# Designing a Binder for an EVE Domain-Containing Protein: A Swap-by-Swap Workshop

The target is a bacterial EVE domain-containing protein.

Target sequence: MAIYGIGADWSGENKVDEFVRDEKACIGWWIDDAPSLYKILKQMKIGDIIYVKSSPPGRLIIKAIGFVTNDEPFSYDEEAKEHGIYNCIKVKWIWLGEEDLGKIDDKYNVRNNTIYEEFNPEIQTKIVKMILDKLYS

Starting binder, the first incumbent: DEEELDDEFVENLKNVFKEFAERMYSSSDEKELIELTRKIKEKASEVGEEFLKKKKELKEEEKK

All structures and outcomes here are computed, not measured, so read every statement about binding as a model's prediction rather than a laboratory result.

## Trial 1: K55T

Q: Lys55 sits on the binder's helix 2. Would the K55T variant outcompete the incumbent for the target?

A: Plausibly not; it is predicted to lose, and the incumbent stays. The Lys55 side chain hydrogen-bonds to the backbone of Thr69, in a target loop. Thr55 makes no lasting contact, probably because it is too short. Salt bridges from the binder's Asp7 to Lys92 and Lys59 to Glu72 also disappear.

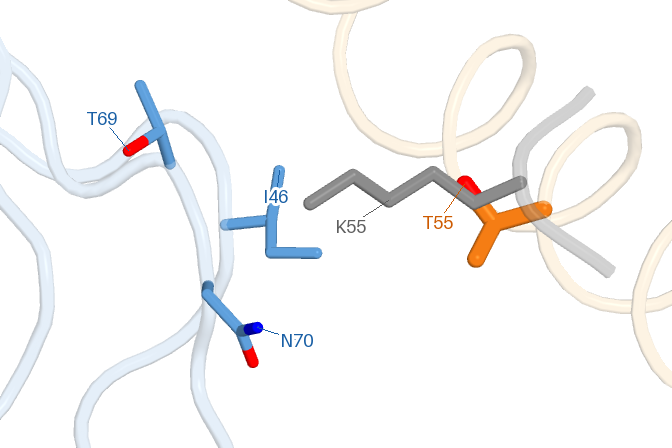
Close-up of K55T, with the old side chain in gray, the new one in orange and target residues Ile46, Thr69 and Asn70 in blue. Throughout, dashed lines are the polar contacts of just the one model drawn; only those that persist from model to model count as bonds in the text.

## Trial 2: K55P

Q: How is the predicted favourability of binding affected by K55P, at the same helix 2 position?

A: It goes down, and the incumbent stays. Pro55, like Thr55, loses the hydrogen bond to the Thr69 backbone and finds no steady replacement. The binder's Phe9 also loses its contact with Thr69. Proline has no charged, extended side chain to reach the loop, and it tends to disturb helices; either could contribute.

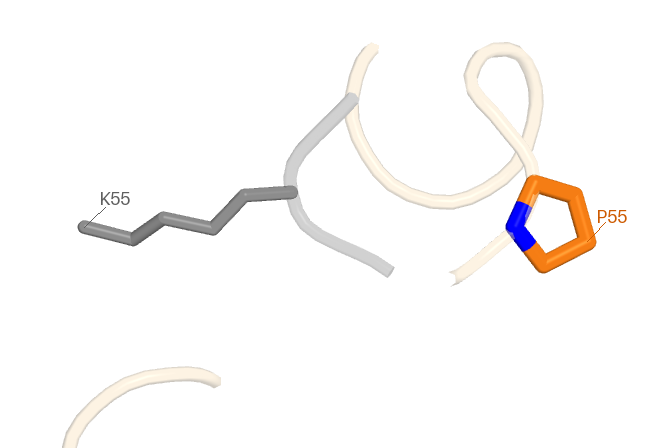
Close-up of K55P, with the old binder laid onto the new pose and no target residue close enough to be drawn.

## Trial 3: K18V

Q: Lys18 is on the binder's helix 1. Does the K18V variant gain or lose affinity for the target?

A: It is predicted to lose affinity, so the swap is dropped. Lys18 lies against Leu135 and Tyr136 on a target helix, using the greasy length of its chain. Val18 keeps Tyr136 but gives up Leu135, a loss that fits its shorter side chain.

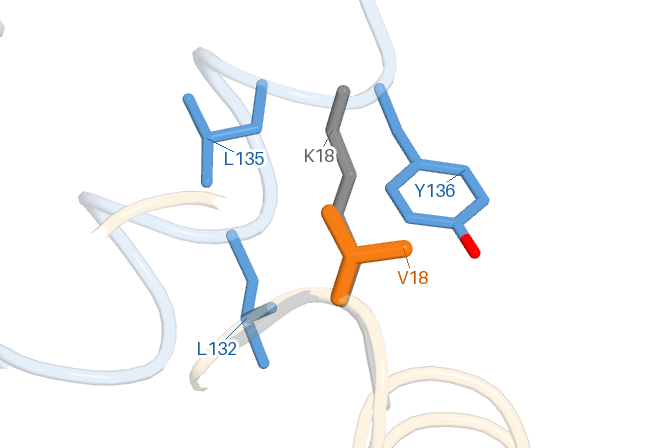
Close-up of K18V, with target residues Leu132, Leu135 and Tyr136.

## Trial 4: L33Q

Q: Leu33 is on helix 2. How does the L33Q substitution alter the interaction between binder and target?

A: The interaction is predicted to be enhanced, and L33Q is carried forward in a new incumbent. Leu33 rests against Lys129 on a target helix; Gln33 hydrogen-bonds to that same lysine. A polar side chain probably suits this charged neighbour better than a purely greasy one.

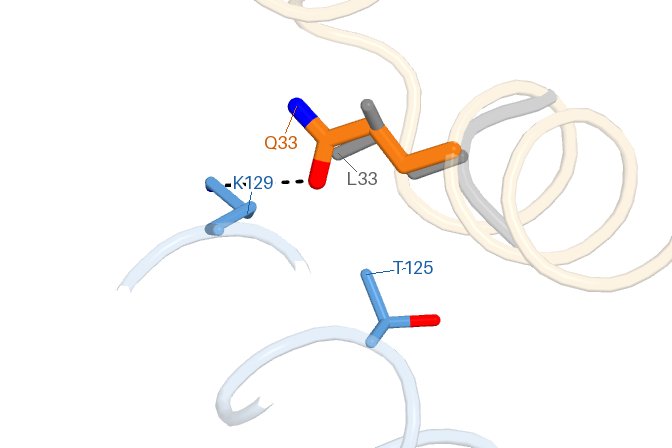
Close-up of L33Q, with target residues Thr125 and Lys129.

## Trial 5: F17L

Q: Phe17 is on helix 1. Would the F17L variant outcompete the incumbent?

A: Plausibly not; the two are predicted to be evenly matched, and the incumbent stays. Phe17 touches Met1, Phe67, Val128, Ile131 and Leu132 of the target, whereas Leu17 keeps only Ile131. Contacts from Phe9 to Thr69 and from Thr37 to Val128 go too. These losses would suggest a weaker binder, so the contacts don't explain the tie.

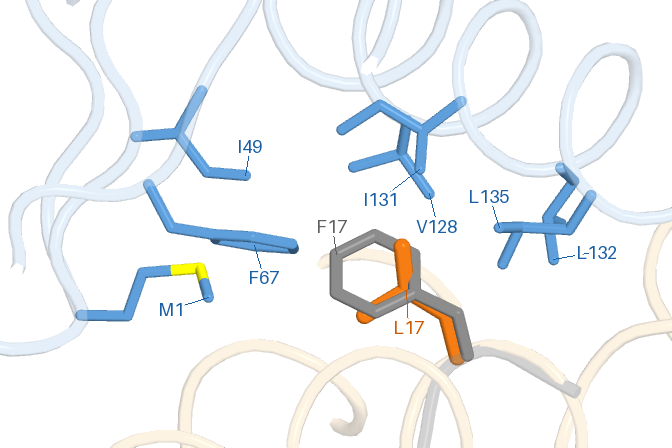
Close-up of F17L, with target residues Met1, Ile49, Phe67, Val128, Ile131, Leu132 and Leu135.

## Trial 6: E30L, K41F, K59R

Q: How is the predicted favourability of binding affected by E30L, K41F and K59R together, all on helix 2?

A: It goes up, and all three swaps join the incumbent. Glu30 sits near the target's Glu122, like charge beside like; Leu30 packs there without the repulsion. Lys41 touches Met1 and hydrogen-bonds to Gln124, while Phe41 spreads over Met1, Ile3, Gln124 and Val128. Arg59 keeps the salt bridge to Glu72 and adds a hydrogen bond to Asn70. Relief of repulsion and extra greasy contact may both help, but the trial cannot divide the credit.

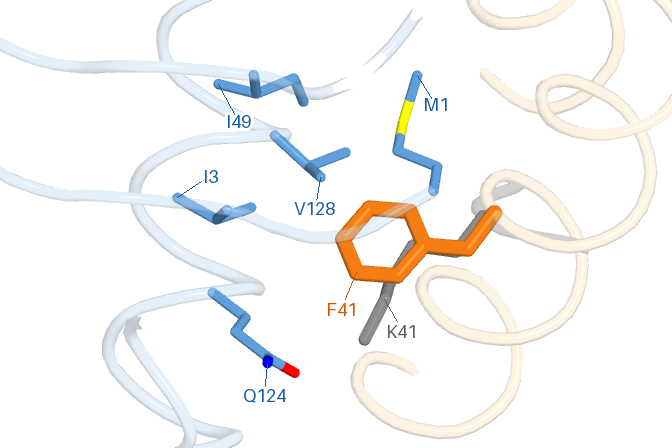
Close-up of K41F, with target residues Met1, Ile3, Ile49, Gln124 and Val128.

## Trial 7: K18V, Y25R, T37A

Q: Does the variant combining K18V and Y25R on helix 1 with T37A on helix 2 gain or lose affinity?

A: It is predicted to lose a great deal of affinity, and none of the swaps is kept. Val18 again gives up Leu135. Arg25 forms a salt bridge with Asp133 and touches Tyr136, but Tyr25's hydrogen bonds to Asp133 and to the backbone of Leu132 and Asp133 vanish. Ala37 loses the hydrogen bond to Thr125, having no polar group to make it. K18V also fell short alone, but the shares of the other two stay unknown.

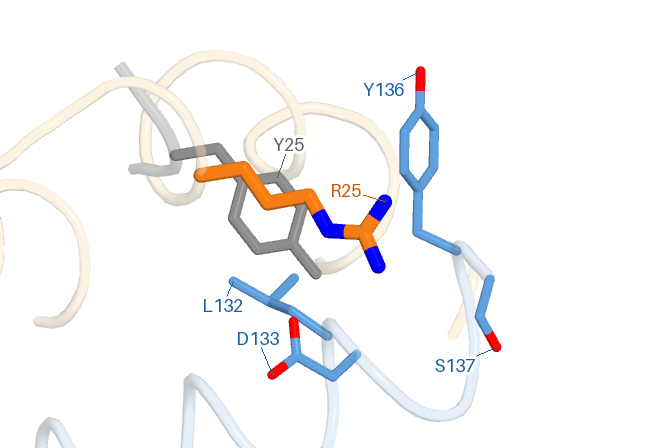
Close-up of Y25R, with target residues Leu132, Asp133, Tyr136 and Ser137.

## Trial 8: F17L

Q: With the incumbent changed, how does F17L now alter the interaction between binder and target?

A: It is predicted to leave the interaction essentially unaltered, and Phe17 stays. Phe17 touches Met1, Phe67, Val128 and Ile131; Leu17 again holds only Ile131. The contact list still doesn't explain why so little is lost.

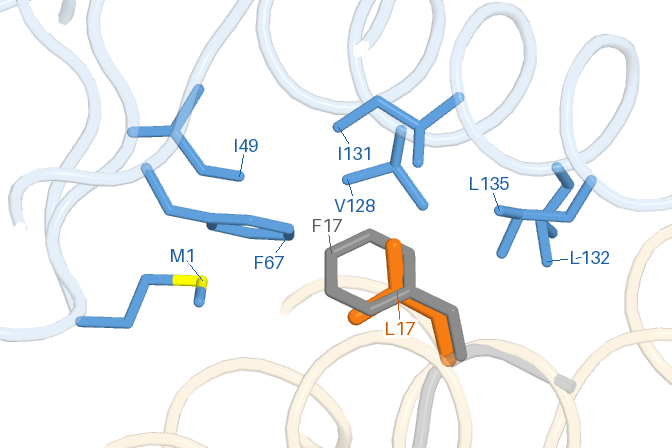
Close-up of F17L in the newer incumbent, with target residues Met1, Ile49, Phe67, Val128, Ile131, Leu132 and Leu135.

## Trial 9: Y25V

Q: Would the Y25V variant, changed on helix 1, outcompete the incumbent?

A: Plausibly not; it is predicted to lose, and Tyr25 stays. Tyr25 packs on Leu132 and hydrogen-bonds to Asp133 and to the backbone of Leu132 and Asp133. Val25 makes no steady contact, being smaller and unable to hydrogen-bond through its side chain. A new salt bridge from the binder's Arg59 to Asp71 evidently doesn't make up for this.

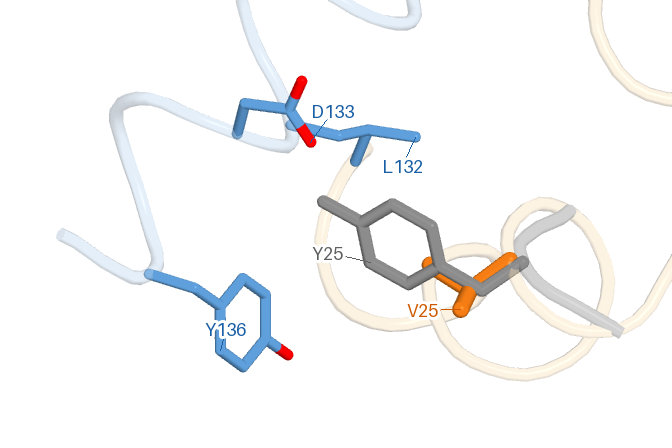
Close-up of Y25V, with target residues Leu132, Asp133 and Tyr136.

## Trial 10: K18P

Q: How is the predicted favourability of binding affected by K18P on helix 1?

A: It goes down sharply, and the incumbent stays. Pro18, like Val18, keeps Tyr136 and loses Leu135. Phe17 picks up Leu135 but drops Met1. Besides being short, proline tends to disrupt a helix, which may be why the predicted loss is so large.

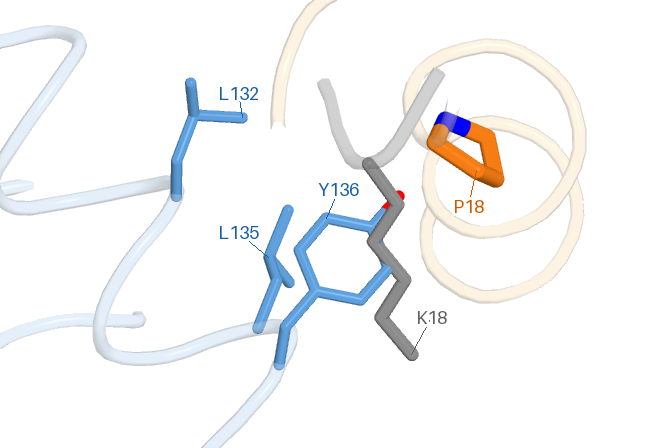
Close-up of K18P, with target residues Leu132, Leu135 and Tyr136.

## Trial 11: D6F

Q: Asp6 is near the start of helix 1. Does the D6F variant gain or lose affinity?

A: It is predicted to lose much affinity, and Asp6 stays. Asp6 pairs with Lys90 on a target strand and also touches Thr69. Phe6 keeps Thr69 but, uncharged, cannot form the salt bridge. Asp7's salt bridge to Lys92 is lost as well, so this basic patch goes largely unanswered.

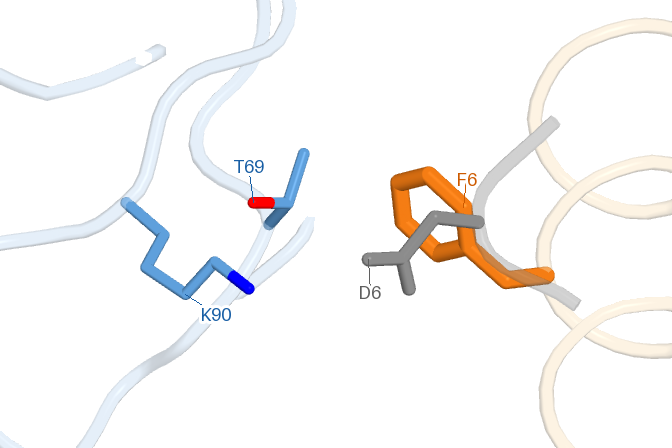
Close-up of D6F, with target residues Thr69 and Lys90.

## Trial 12: Q33L

Q: How does Q33L, which restores the starting residue on helix 2, alter the interaction?

A: The interaction is predicted to be diminished, and Gln33 stays. Leu33 packs on Thr125 and Lys129 but loses the hydrogen bond to Lys129. This mirrors the L33Q trial: beside that lysine, a polar side chain again appears to serve better than a greasy one.

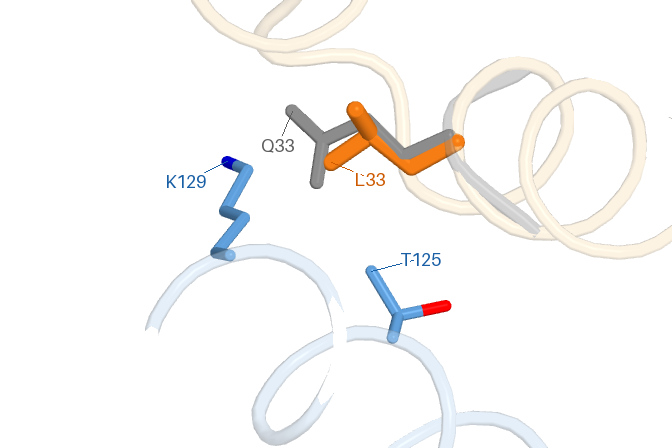
Close-up of Q33L, with target residues Thr125 and Lys129.

## Trial 13: M24E

Q: Would the M24E variant, changed on helix 1, outcompete the incumbent?

A: Plausibly not; it is predicted to lose by a wide margin, and Met24 stays. Met24 packs on Lys129 and Leu132 of the target helix. Glu24 holds neither, even though its charge is opposite to that of Lys129. A charged group is probably a poor partner for greasy Leu132.

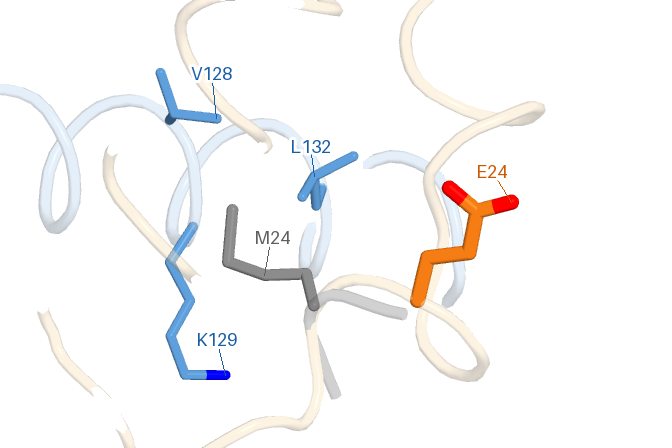
Close-up of M24E, with target residues Val128, Lys129 and Leu132.

## Trial 14: I34Y

Q: How is the predicted favourability of binding affected by I34Y on helix 2?

A: It is essentially unaffected, and the incumbent stays. Ile34 touches Pro121; the larger Tyr34 also reaches Glu122 and Thr125. Meanwhile, Leu30 lets go of Glu122, which may offset part of the gain.

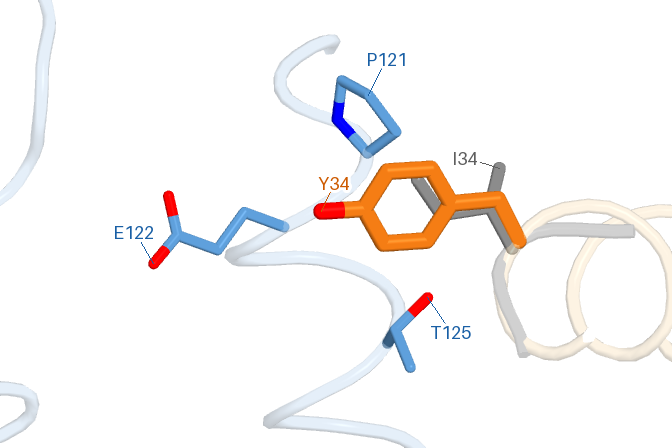
Close-up of I34Y, with target residues Pro121, Glu122 and Thr125.

## Trial 15: F9L

Q: Phe9 is on helix 1. Does the F9L variant gain or lose affinity?

A: It is predicted to gain affinity, and F9L is carried into a new incumbent. Phe9 packs on Ile46, Gly47 and Thr69; Leu9 keeps Ile46 and Thr69. Nearby, Lys55 gains contact with Ile46 while Phe51 loses it. The contacts alone don't account for the improvement, though a smaller greasy side chain may simply fit better here.

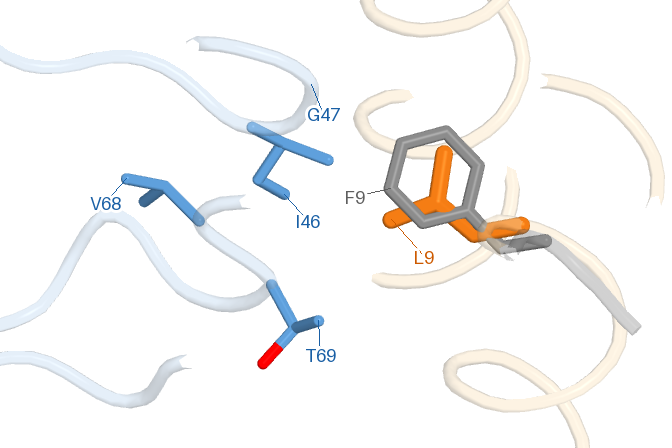
Close-up of F9L, with target residues Ile46, Gly47, Val68 and Thr69.

## Trial 16: K18L

Q: How does K18L on helix 1 alter the interaction between binder and target?

A: It is predicted to leave the interaction about as it was, and Lys18 stays. Leu18 keeps both Leu135 and Tyr136, unlike valine or proline at this position. Reach along the target helix therefore seems to matter more here than the lysine's charge.

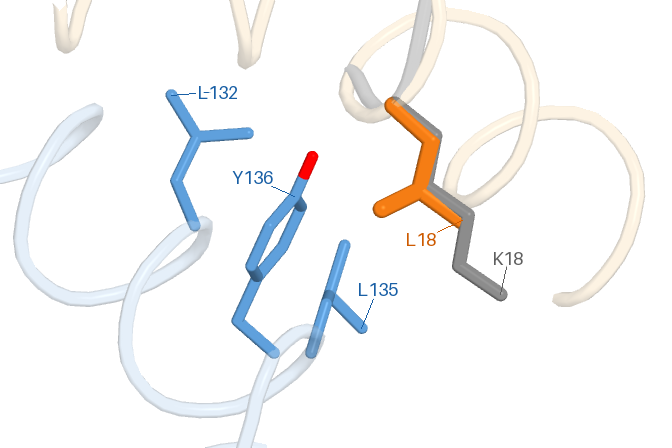
Close-up of K18L, with target residues Leu132, Leu135 and Tyr136.

## Trial 17: V10P

Q: Would the V10P variant, changed on helix 1, outcompete the incumbent?

A: Plausibly not; it is predicted to lose, and Val10 stays. Val10 packs on Phe67 and Lys92, on target strands; Pro10 keeps only Lys92. Arg59's hydrogen bond to Asn70 also goes. Proline's poor fit within a helix is a likely contributor.

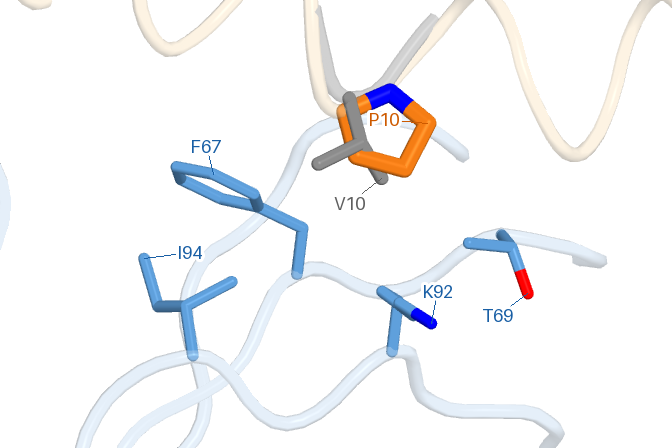
Close-up of V10P, with target residues Phe67, Thr69, Lys92 and Ile94.

## Trial 18: F17I

Q: How is the predicted favourability of binding affected by F17I on helix 1?

A: It is essentially unaffected, and Phe17 stays. Ile17 keeps Phe67, Ile131 and Leu132 but loses Met1 and Val128. As with leucine, a smaller greasy side chain appears to be tolerated in this greasy setting.

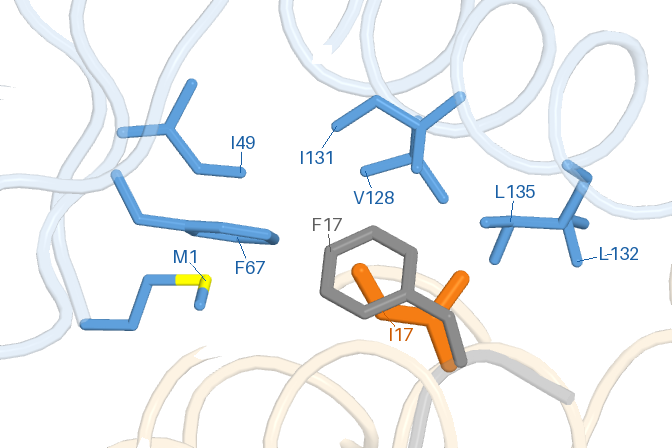
Close-up of F17I, with target residues Met1, Ile49, Phe67, Val128, Ile131, Leu132 and Leu135.

## Trial 19: Y25K, R38Q, A44G

Q: Does the variant combining Y25K on helix 1 with R38Q and A44G on helix 2 gain or lose affinity?

A: Neither; its predicted affinity is about the same, and the incumbent stays. Lys25 swaps Tyr25's hydrogen bonds and Leu132 contact for packing on Tyr136. Gln38 makes only a marginal contact with Gln124, where Arg38 had none, and Gly44 weakens the contact with Met1. Arg59 gains a salt bridge to Asp71, which may compensate in part, but the three swaps cannot be separated.

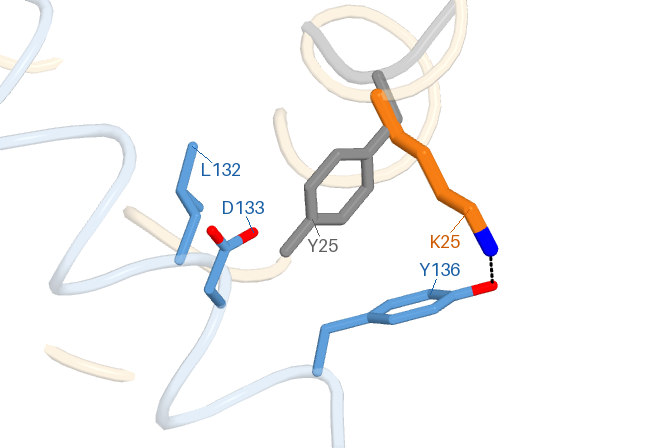
Close-up of Y25K, with target residues Leu132, Asp133 and Tyr136.

## The overall best design

The last incumbent is the overall best. It carries L33Q, E30L, K41F, K59R and F9L, and is predicted to bind far better than the starting design.

Final sequence: DEEELDDELVENLKNVFKEFAERMYSSSDLKEQIELTRKIFEKASEVGEEFLKKKKELREEEKK

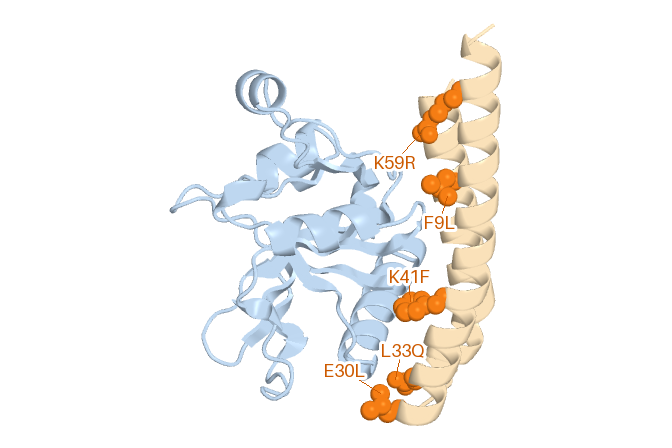
The whole final complex, with the target in pale blue, the binder in pale orange and the side chains that differ from the start as orange spheres.

## What this target wants from a binder

The predictions favor a two-helix binder that matches each patch of the target in kind. Near the start of helix 1, acids suit the target's Lys90 and Lys92: Asp6 and Asp7 pair with them, and replacing Asp6 with phenylalanine is costly. Asp7 was never swapped itself.

Further along helix 1, greasy side chains suit Phe67, Ile131 and Leu132. Position 17 accepts phenylalanine, leucine or isoleucine about equally, while position 24 favors methionine over glutamate. Position 9 favors leucine over phenylalanine. Position 18 needs reach to Leu135 and Tyr136: lysine and leucine serve, valine falls short.

On helix 2, glutamine beats leucine beside Lys129 in both directions tested. Lys55 is worth keeping for the Thr69 backbone. Leu30, Phe41 and Arg59 help as a set, with individual shares unknown.

Tyr25 is less settled. Valine there is predicted to be worse, yet lysine comes out even in company with two other swaps, and arginine was tried only within a losing trio.

Above all, avoid proline within these helices: it is predicted to hurt at positions 10, 18 and 55. Avoid, too, trading a paired charge for a greasy ring, or a well-packed greasy side chain for a charge.